The target was a bacterial thioesterase domain-containing protein: MEKYIFELKMKVRDYECDLQGIVNNANYQHYIEHTRHEFLSSVGVSFAQLHQQGIDPVVARLNMAFKTPLTSGNEFISRLALRKEGIKYVFVQDIYRLPDLKPVIKSTVETVCVVNGRLSDSALFNEIFAPYLNQ

The starting binder was a nanobody, numbered here sequentially along its chain: EVQLVESGGGVVQPGGSLRLSCAASGFGFKDHLMSWVRQAPGKGPEWVSWISINGRDTFYADSVKGRFTISRDNSKNTLYLQMNSLRPEDTALYYCATDVDDDGEFLSSSQGTLVTVSS

Structure prediction before any mutation:
């Protein structure tokens, strides 16, 4: 069982759907990106402050499996877990439809820090995220 | 081993109230979304409510909105359902369930406690 550390309830907007009436695949990336930003904000990370310090988290790899599509007006829960693999932070991000909790997507997002233009292990991130790892 | 043990069911008159409890053990309760499900006689399961891991987000079936309140106490590993303004159509076996797997099936669920609303 995945140990999620953050959850965000969201709702599909009509303009996110394609001509077939289902959410366009690209918008799932937007949902999980928004969820990552909300998680980081909840633990005291500001992207603006990080950028001013020359610290830029970037996505190196995304893997996403599409299960049950969402349609207009659906509500869903976007769930997030965190692992560390070397210098990478791996966000495990899964979406479940509400109210029936059907799996919508299963994903991993591998991120690395670019510190002053160079790929680096961020001591700041290691300190902030330590309580959320390896549960 | 995962265990979910519910209590608080019984017989109540229309308009009455009951509070259901679900005591959890054998897993990290605070790390899982929790749900209440009910099954009326001769019908399939109906999802009633869920609550997020930190308790900040809740969802209710339209049939119970404004009357039922889900809550959790992560320090006591206990899930609650406060049921107010009960109606005969709320008569059902109520059980709690934890989270879902990759196929959307509950990871674990309790045996259920009967709630009967009749005059």
């Amino acid at each position: 069982m995945e140990k999620y550390i953050f959850e965000l309830k969201m709702k599909v907007r009509d303009y996110e759907c394609d001509l077939q009436g289902i959410v366009n695949n690209a918008n799932y990336q937007h949902y999980i990106e928004h969820t990552r930003h909300e998680f980081l904000s909840s633990v005291g990370v500001s992207f603006a402050q990080l950028h001013q310090q020359g610290i830029d988290p970037v996505v190196a790899r995304l893997n996403m499996a599409f299960k049950t599509p969402l349609t207009s007006g659906n509500e869903f829960i976007s769930r997030l877990a965190l692992r560390k693999e070397g210098i990478k932070y791996v966000f495990v991000q899964d979406i479940y439809r509400l109210p029936d909790l059907k799996p919508v997507i299963k994903s991993t997002v591998e991120t690395v820090c670019v510190v002053n233009g160079r790929l680096s292990d961020s001591a700041l991130f290691n300190e902030i995220f330590a309580p959320y790892l390896n549960q | 081993e995962v265990q979910l043990v519910e209590s608080g069911g019984g017989v109540v008159q229309p308009g009455g109230s009951l509070r259901l409890s679900c005591a959890a053990s054998g897993f990290g309760f605070k790390d899982h979304l929790m749900s209440w499900v009910r099954q009326a006689p001769g019908k399939g399961p109906e999802w009633v409510s869920w609550i997020s891991i930190n308790g900040r987000d809740t969802f209710y079936a339209d049939s119970v909105k404004g009357r039922f309140t889900i809550s959790r106490d992560n320090s006591k590993n206990t899930l609650y359902l406060q049921m107010n303004s009960l109606r005969p159509e709320d008569t059902a076996l109520y059980y709690c369930a934890t989270d879902v797997d990759d196929d959307g099936e509950f990871l674990s669920s309790s045996q259920g406690t009967l709630v009967t609303v009749s005059s």

All structures and effects on binding described here were predicted by computation, and none was measured in a laboratory.

## Mutant 1

The mutation D57->Y improved predicted binding. The aspartate had touched only target K9, whereas the tyrosine lay against L8 and K9 and hydrogen-bonded to the K9 backbone. Binder W50 gained a hydrogen bond to the backbone of target P99 but left K9 and I77, and binder W47 lost contact with P99. A broad ring with a polar tip probably suited this target strand, and the mutant became the current lead.

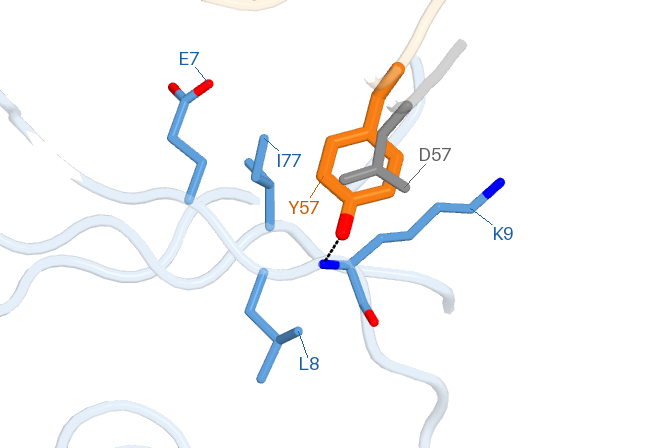
D57->Y is shown with the old side chain in gray, the new one in orange, and target E7, L8, K9 and I77 in blue. Throughout, dashed lines are the polar contacts of just the one model drawn; some don't hold up in repeat predictions, and the text doesn't count them.

## Mutant 2

With S52->R, predicted affinity fell sharply. The serine had only grazed target E7, and the mutant could not be placed reliably on the target. Although arginine can pair with glutamate, there may have been no room for so long a side chain.

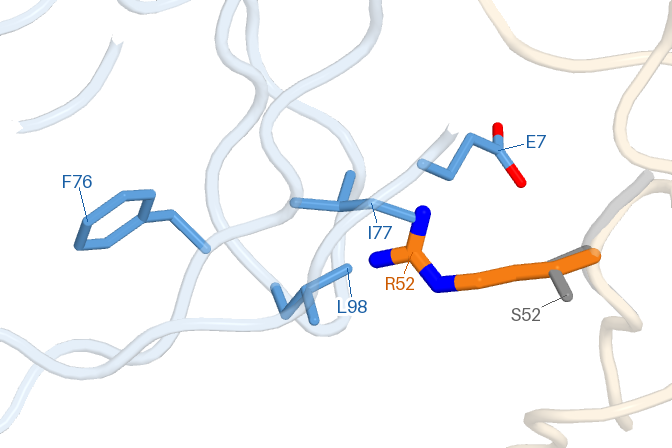
S52->R is overlaid on the lead's pose, near target E7, F76, I77 and L98.

## Mutant 3

W50->S/R56->E/V100->T was far inferior by the score and gave no dependable model of the complex. In the current lead, binder W50 touched target L98 and bonded to the P99 backbone, binder V100 rested on target Y96 and L101, and binder R56 brushed target E7. Lost hydrophobic contact or a new negative charge near E7 could each have contributed.

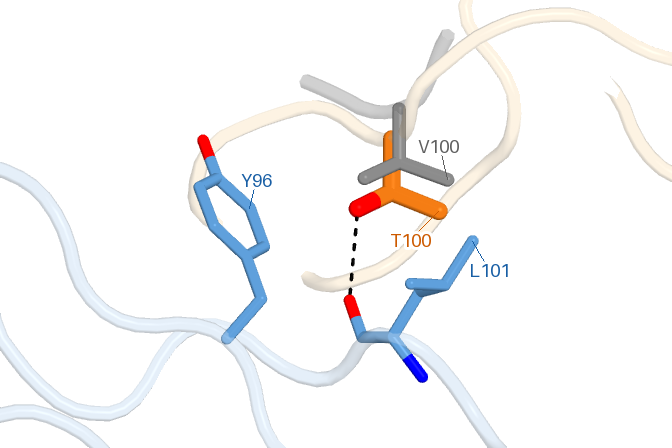
V100->T is shown with target Y96 and L101.

## Mutant 4

H32->W/L33->W/S52->Y was predicted to impair binding severely. The original residues had met target M1, L101 and, marginally, E7, respectively. With three bulkier aromatic side chains, no convincing bound arrangement emerged. Crowding was a plausible cause, though it could not be traced to one mutation.

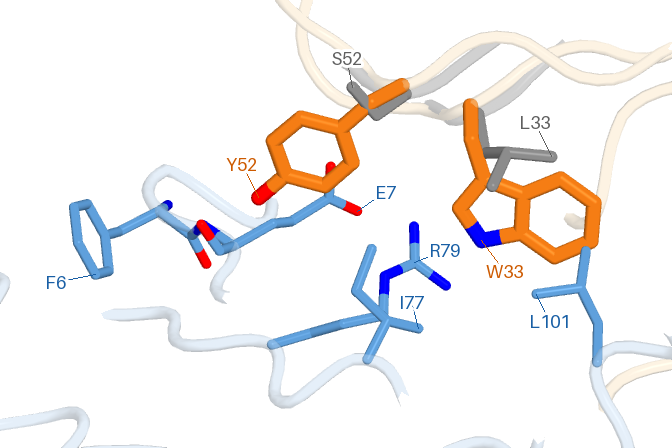
L33->W and S52->Y are overlaid on the lead's pose, near target E7, I77, R79 and L101.

## Mutant 5

Predicted affinity rose with T58->I, which joined Y57 in the current lead. Neither the threonine it replaced nor the isoleucine made a persistent contact with the target, so the contacts did not explain the gain.

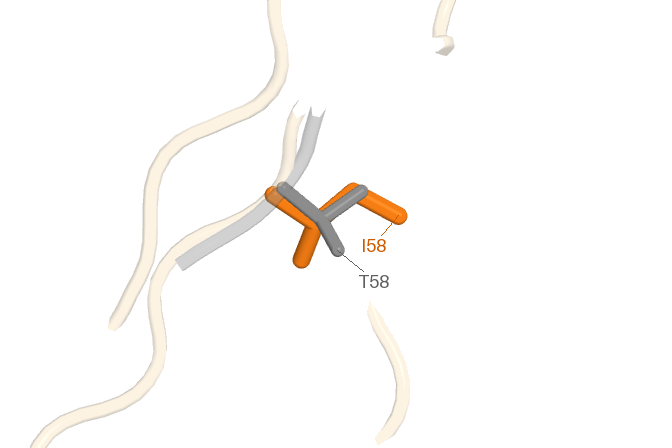
T58->I is shown with no target residue close enough to be drawn.

## Mutant 6

Y57->I reduced predicted binding. In the current lead, the tyrosine spanned target E7, L8 and K9 and hydrogen-bonded to the K9 backbone. Isoleucine touched target K9 and I77 without that bond, and binder I53 lost contact with target F6. Hydrophobicity alone apparently could not replace the tyrosine's reach and hydrogen bonding.

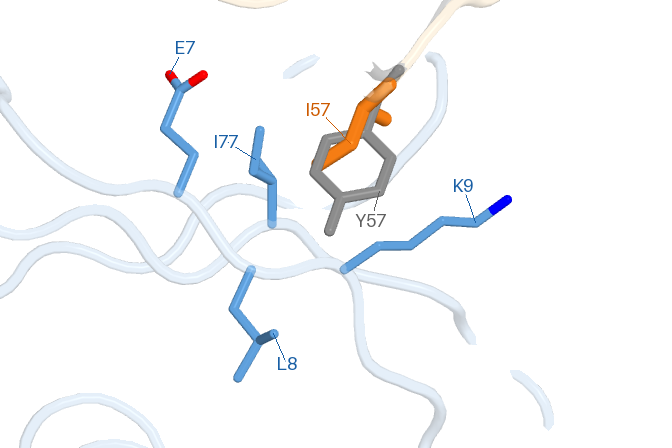
Y57->I is shown beside target E7, L8, K9 and I77.

## Mutant 7

For I53->Y/V100->I/D102->Q, predicted affinity fell steeply, and the binder's placement became uncertain. Binder I53 had covered target I5, F6 and E7, binder V100 had met target Y96 and L101, and binder D102 had formed a salt bridge with target K106. Added bulk at the first two sites or loss of the charge at the third may have been responsible.

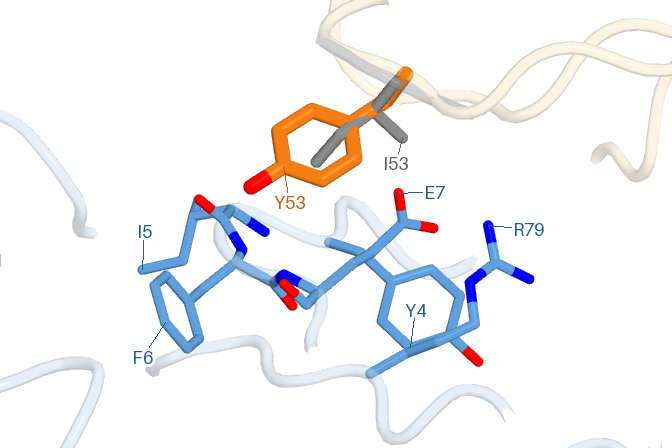
I53->Y is overlaid on the lead's pose, near target I5, F6, E7 and R79.

## Mutant 8

I53->A was far inferior by the score. Alanine kept the backbone hydrogen bond to target E7 but lost the packing against I5, F6 and E7. The main-chain bond therefore seemed insufficient without a side chain long enough to cover this strand.

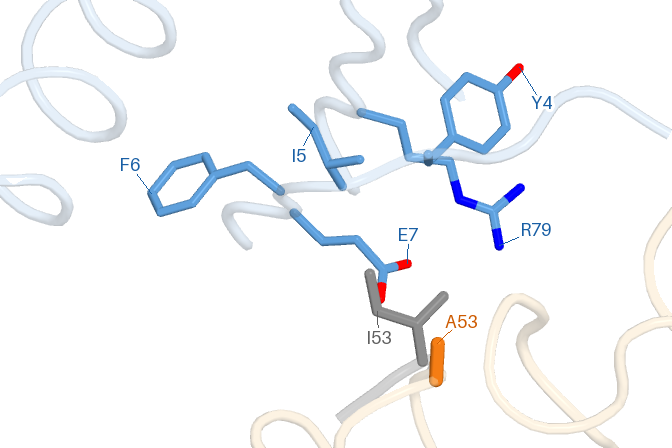
I53->A is shown with target Y4, I5, F6, E7 and R79.

## Mutant 9

L33->M was predicted to impair binding. Both side chains rested on target L101, and binder F27 even gained a contact with target M1. The contacts offered no clear reason for the loss, although branched leucine may have fitted better than the more flexible methionine.

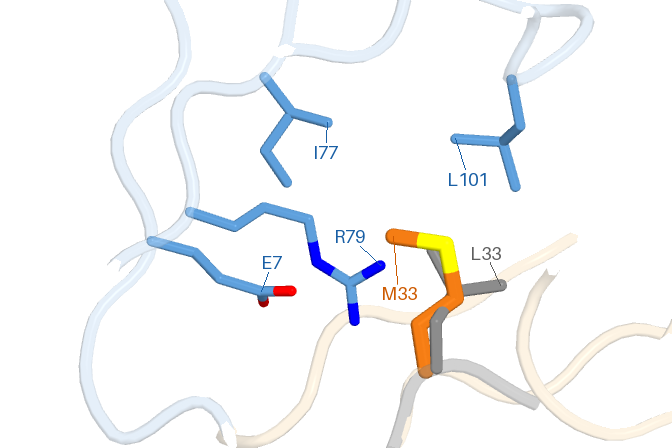
L33->M is shown among target E7, I77, R79 and L101.

## Mutant 10

Predicted binding was reduced by F59->M/D102->T/D103->E. Binder M59 reached target L98 as well as P99, and binder E103 formed a salt bridge with target K67, where the aspartate had merely skimmed target P103. Binder T102 still touched target K106 but lacked the charge for a salt bridge. Binder W47 also moved from target D100 and L101 to P99, and binder I53 left target F6. The new ion pair apparently did not offset the combined losses.

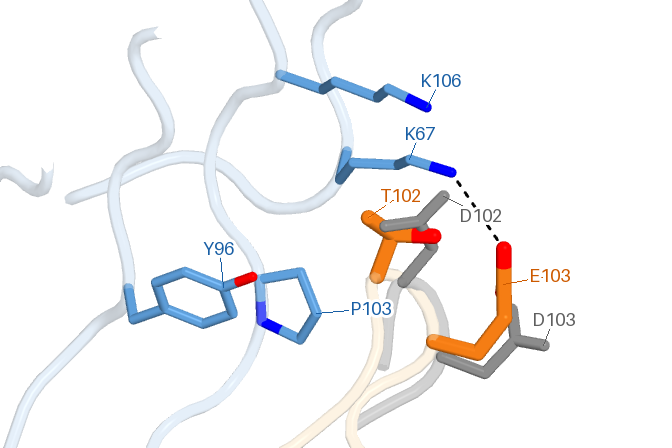
D102->T and D103->E are shown with target K67, Y96, P103 and K106.

## Mutant 11

I53->E greatly reduced predicted binding and left no trustworthy model of the complex. Glutamate would have put a negative charge where isoleucine had lain against target I5, F6 and E7. Both burial of that charge and repulsion from E7 were likely penalties.

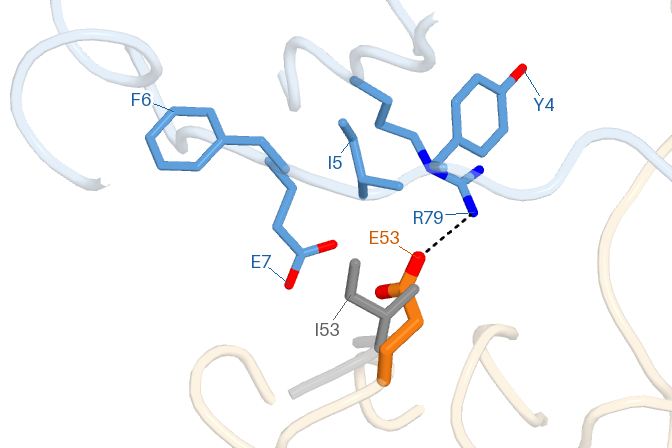
I53->E is shown beside target I5, F6, E7 and R79.

## Mutant 12

H32->L left predicted binding essentially unchanged and was not carried forward. Leucine touched target M1 as histidine had, suggesting that this contact did not require the imidazole ring. Binder I53 lost its contact with target F6 at no evident cost.

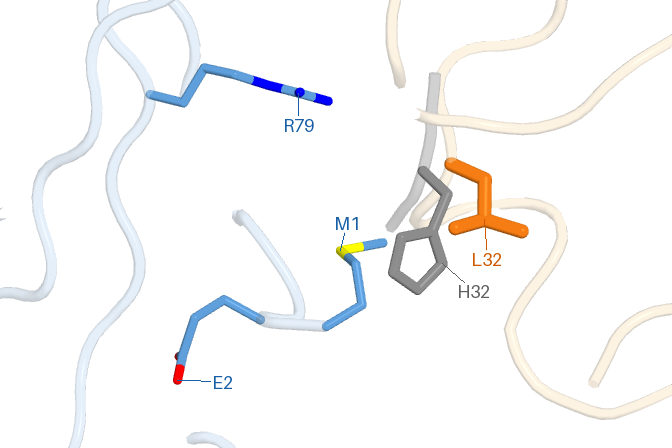
H32->L is shown with target M1, E2 and R79.

## Mutant 13

D31->H/I53->R/Y57->I was about level with the current lead by the score and was not retained. Binder H31 kept the aspartate's contact with target K3 and added a hydrogen bond to the Y4 backbone. Binder R53 still lay on target I5 and E7, but lost F6 and bonded to the backbone of I5 instead of E7. Binder I57 again touched only target K9 and I77. Elsewhere, binder S52 hydrogen-bonded to target E7, and binder F27 met target M1. Since Y57->I alone had been unfavorable, the other mutations together probably compensated.

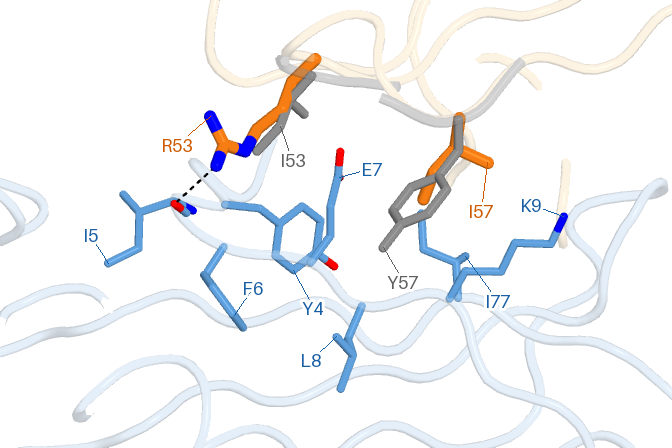
I53->R and Y57->I are shown with target I5, F6, E7, L8, K9 and I77.

## Mutant 14

With D103->L, predicted affinity stayed about the same, and the current lead stood. Both side chains made only glancing contact with target P103, consistent with a tolerant position at the rim. Binder I53 again parted from target F6.

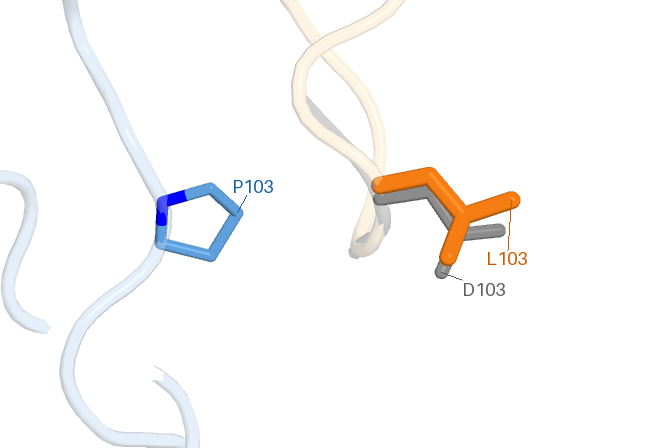
D103->L is shown next to target P103.

## Mutant 15

F59->I/D99->N/L107->Q was predicted to impair binding greatly, and no reliable complex emerged. Binder F59 had rested on target P99, binder D99 had formed a salt bridge with target R79, and binder L107 had touched target M1. Removing a ring, neutralizing a charge and making a hydrophobic site polar could all have mattered.

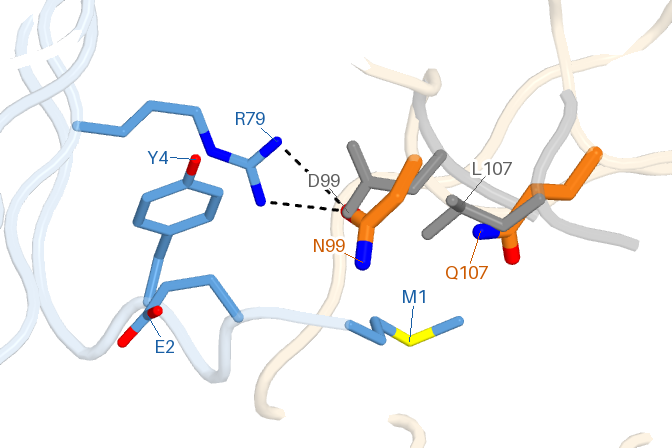
D99->N and L107->Q are shown with target M1, E2, Y4 and R79.

## Mutant 16

H32->F/I53->N/D99->W brought a large fall in predicted affinity, with the binding geometry unresolved. Asparagine offered little nonpolar surface to target I5, F6 and E7, and tryptophan could not keep the salt bridge with target R79. These were likelier causes than phenylalanine beside target M1, but the effects were not separated.

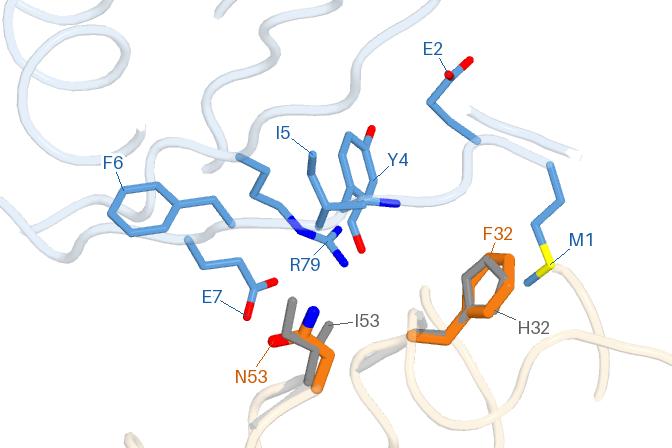
I53->N and H32->F are overlaid on the lead's pose, near target M1, I5, F6 and E7.

## Mutant 17

K30->R/D31->H/L107->I was far superior by the score and became the current lead. Binder H31 preserved the contact with target K3 and again added a hydrogen bond to the Y4 backbone. Binder I107 touched target M1 as leucine had, neither residue at binder position 30 engaged the target consistently, and binder Y57 gained contact with target I77. The histidine's bond was a plausible contributor, but no mutant isolated it.

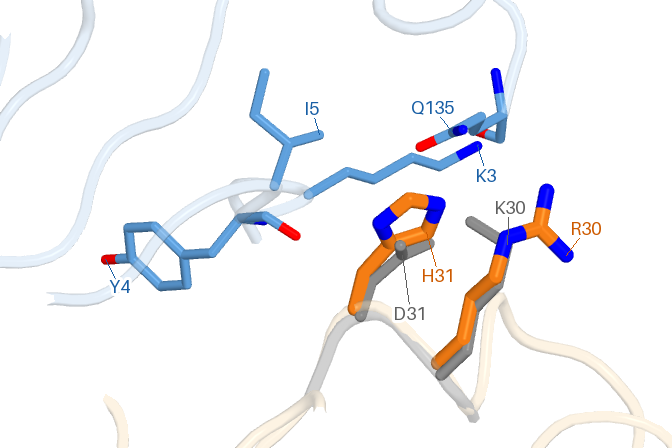
D31->H and K30->R are shown with target K3, Y4, I5 and Q135.

## What the predictions favored

The best design carried K30->R/D31->H/D57->Y/T58->I/L107->I, with a confidently modelled interface and predicted binding much improved over the start. Its sequence was: EVQLVESGGGVVQPGGSLRLSCAASGFGFRHHLMSWVRQAPGKGPEWVSWISINGRYIFYADSVKGRFTISRDNSKNTLYLQMNSLRPEDTALYYCATDVDDDGEFISSSQGTLVTVSS

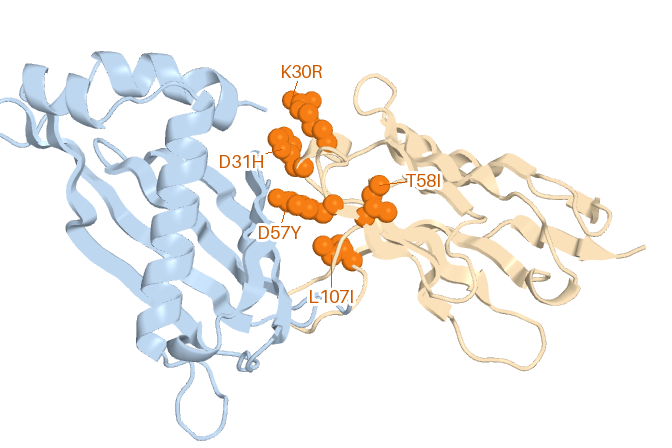
The whole final complex is shown with the target in pale blue, the binder in pale orange, and side chains that differ from the start as orange spheres.

Along the target's K3 to K9 segment, the predictions favored binder residues that combined packing with hydrogen bonds involving the backbone: isoleucine at 53, tyrosine at 57 and, less certainly, histidine at 31. The target patch around Y96, L98, P99 and L101 was best served by hydrophobic or aromatic side chains, supplied by binder L33, W47, W50, F59 and V100, while binder H32 and I107 covered target M1. Binder aspartates at 99 and 102 paired with target R79 and K106 and appeared worth keeping, although they were changed only in combinations. Isoleucine was favored at binder position 58 without a steady contact.

The predictions argued against alanine or glutamate at binder position 53, bulky residues at 52, isoleucine at 57 and methionine at 33. They also disfavored combinations that broke the salt bridges or made hydrophobic contacts polar. Binder positions 32 and 103 seemed more forgiving, each accepting leucine with little change in predicted binding.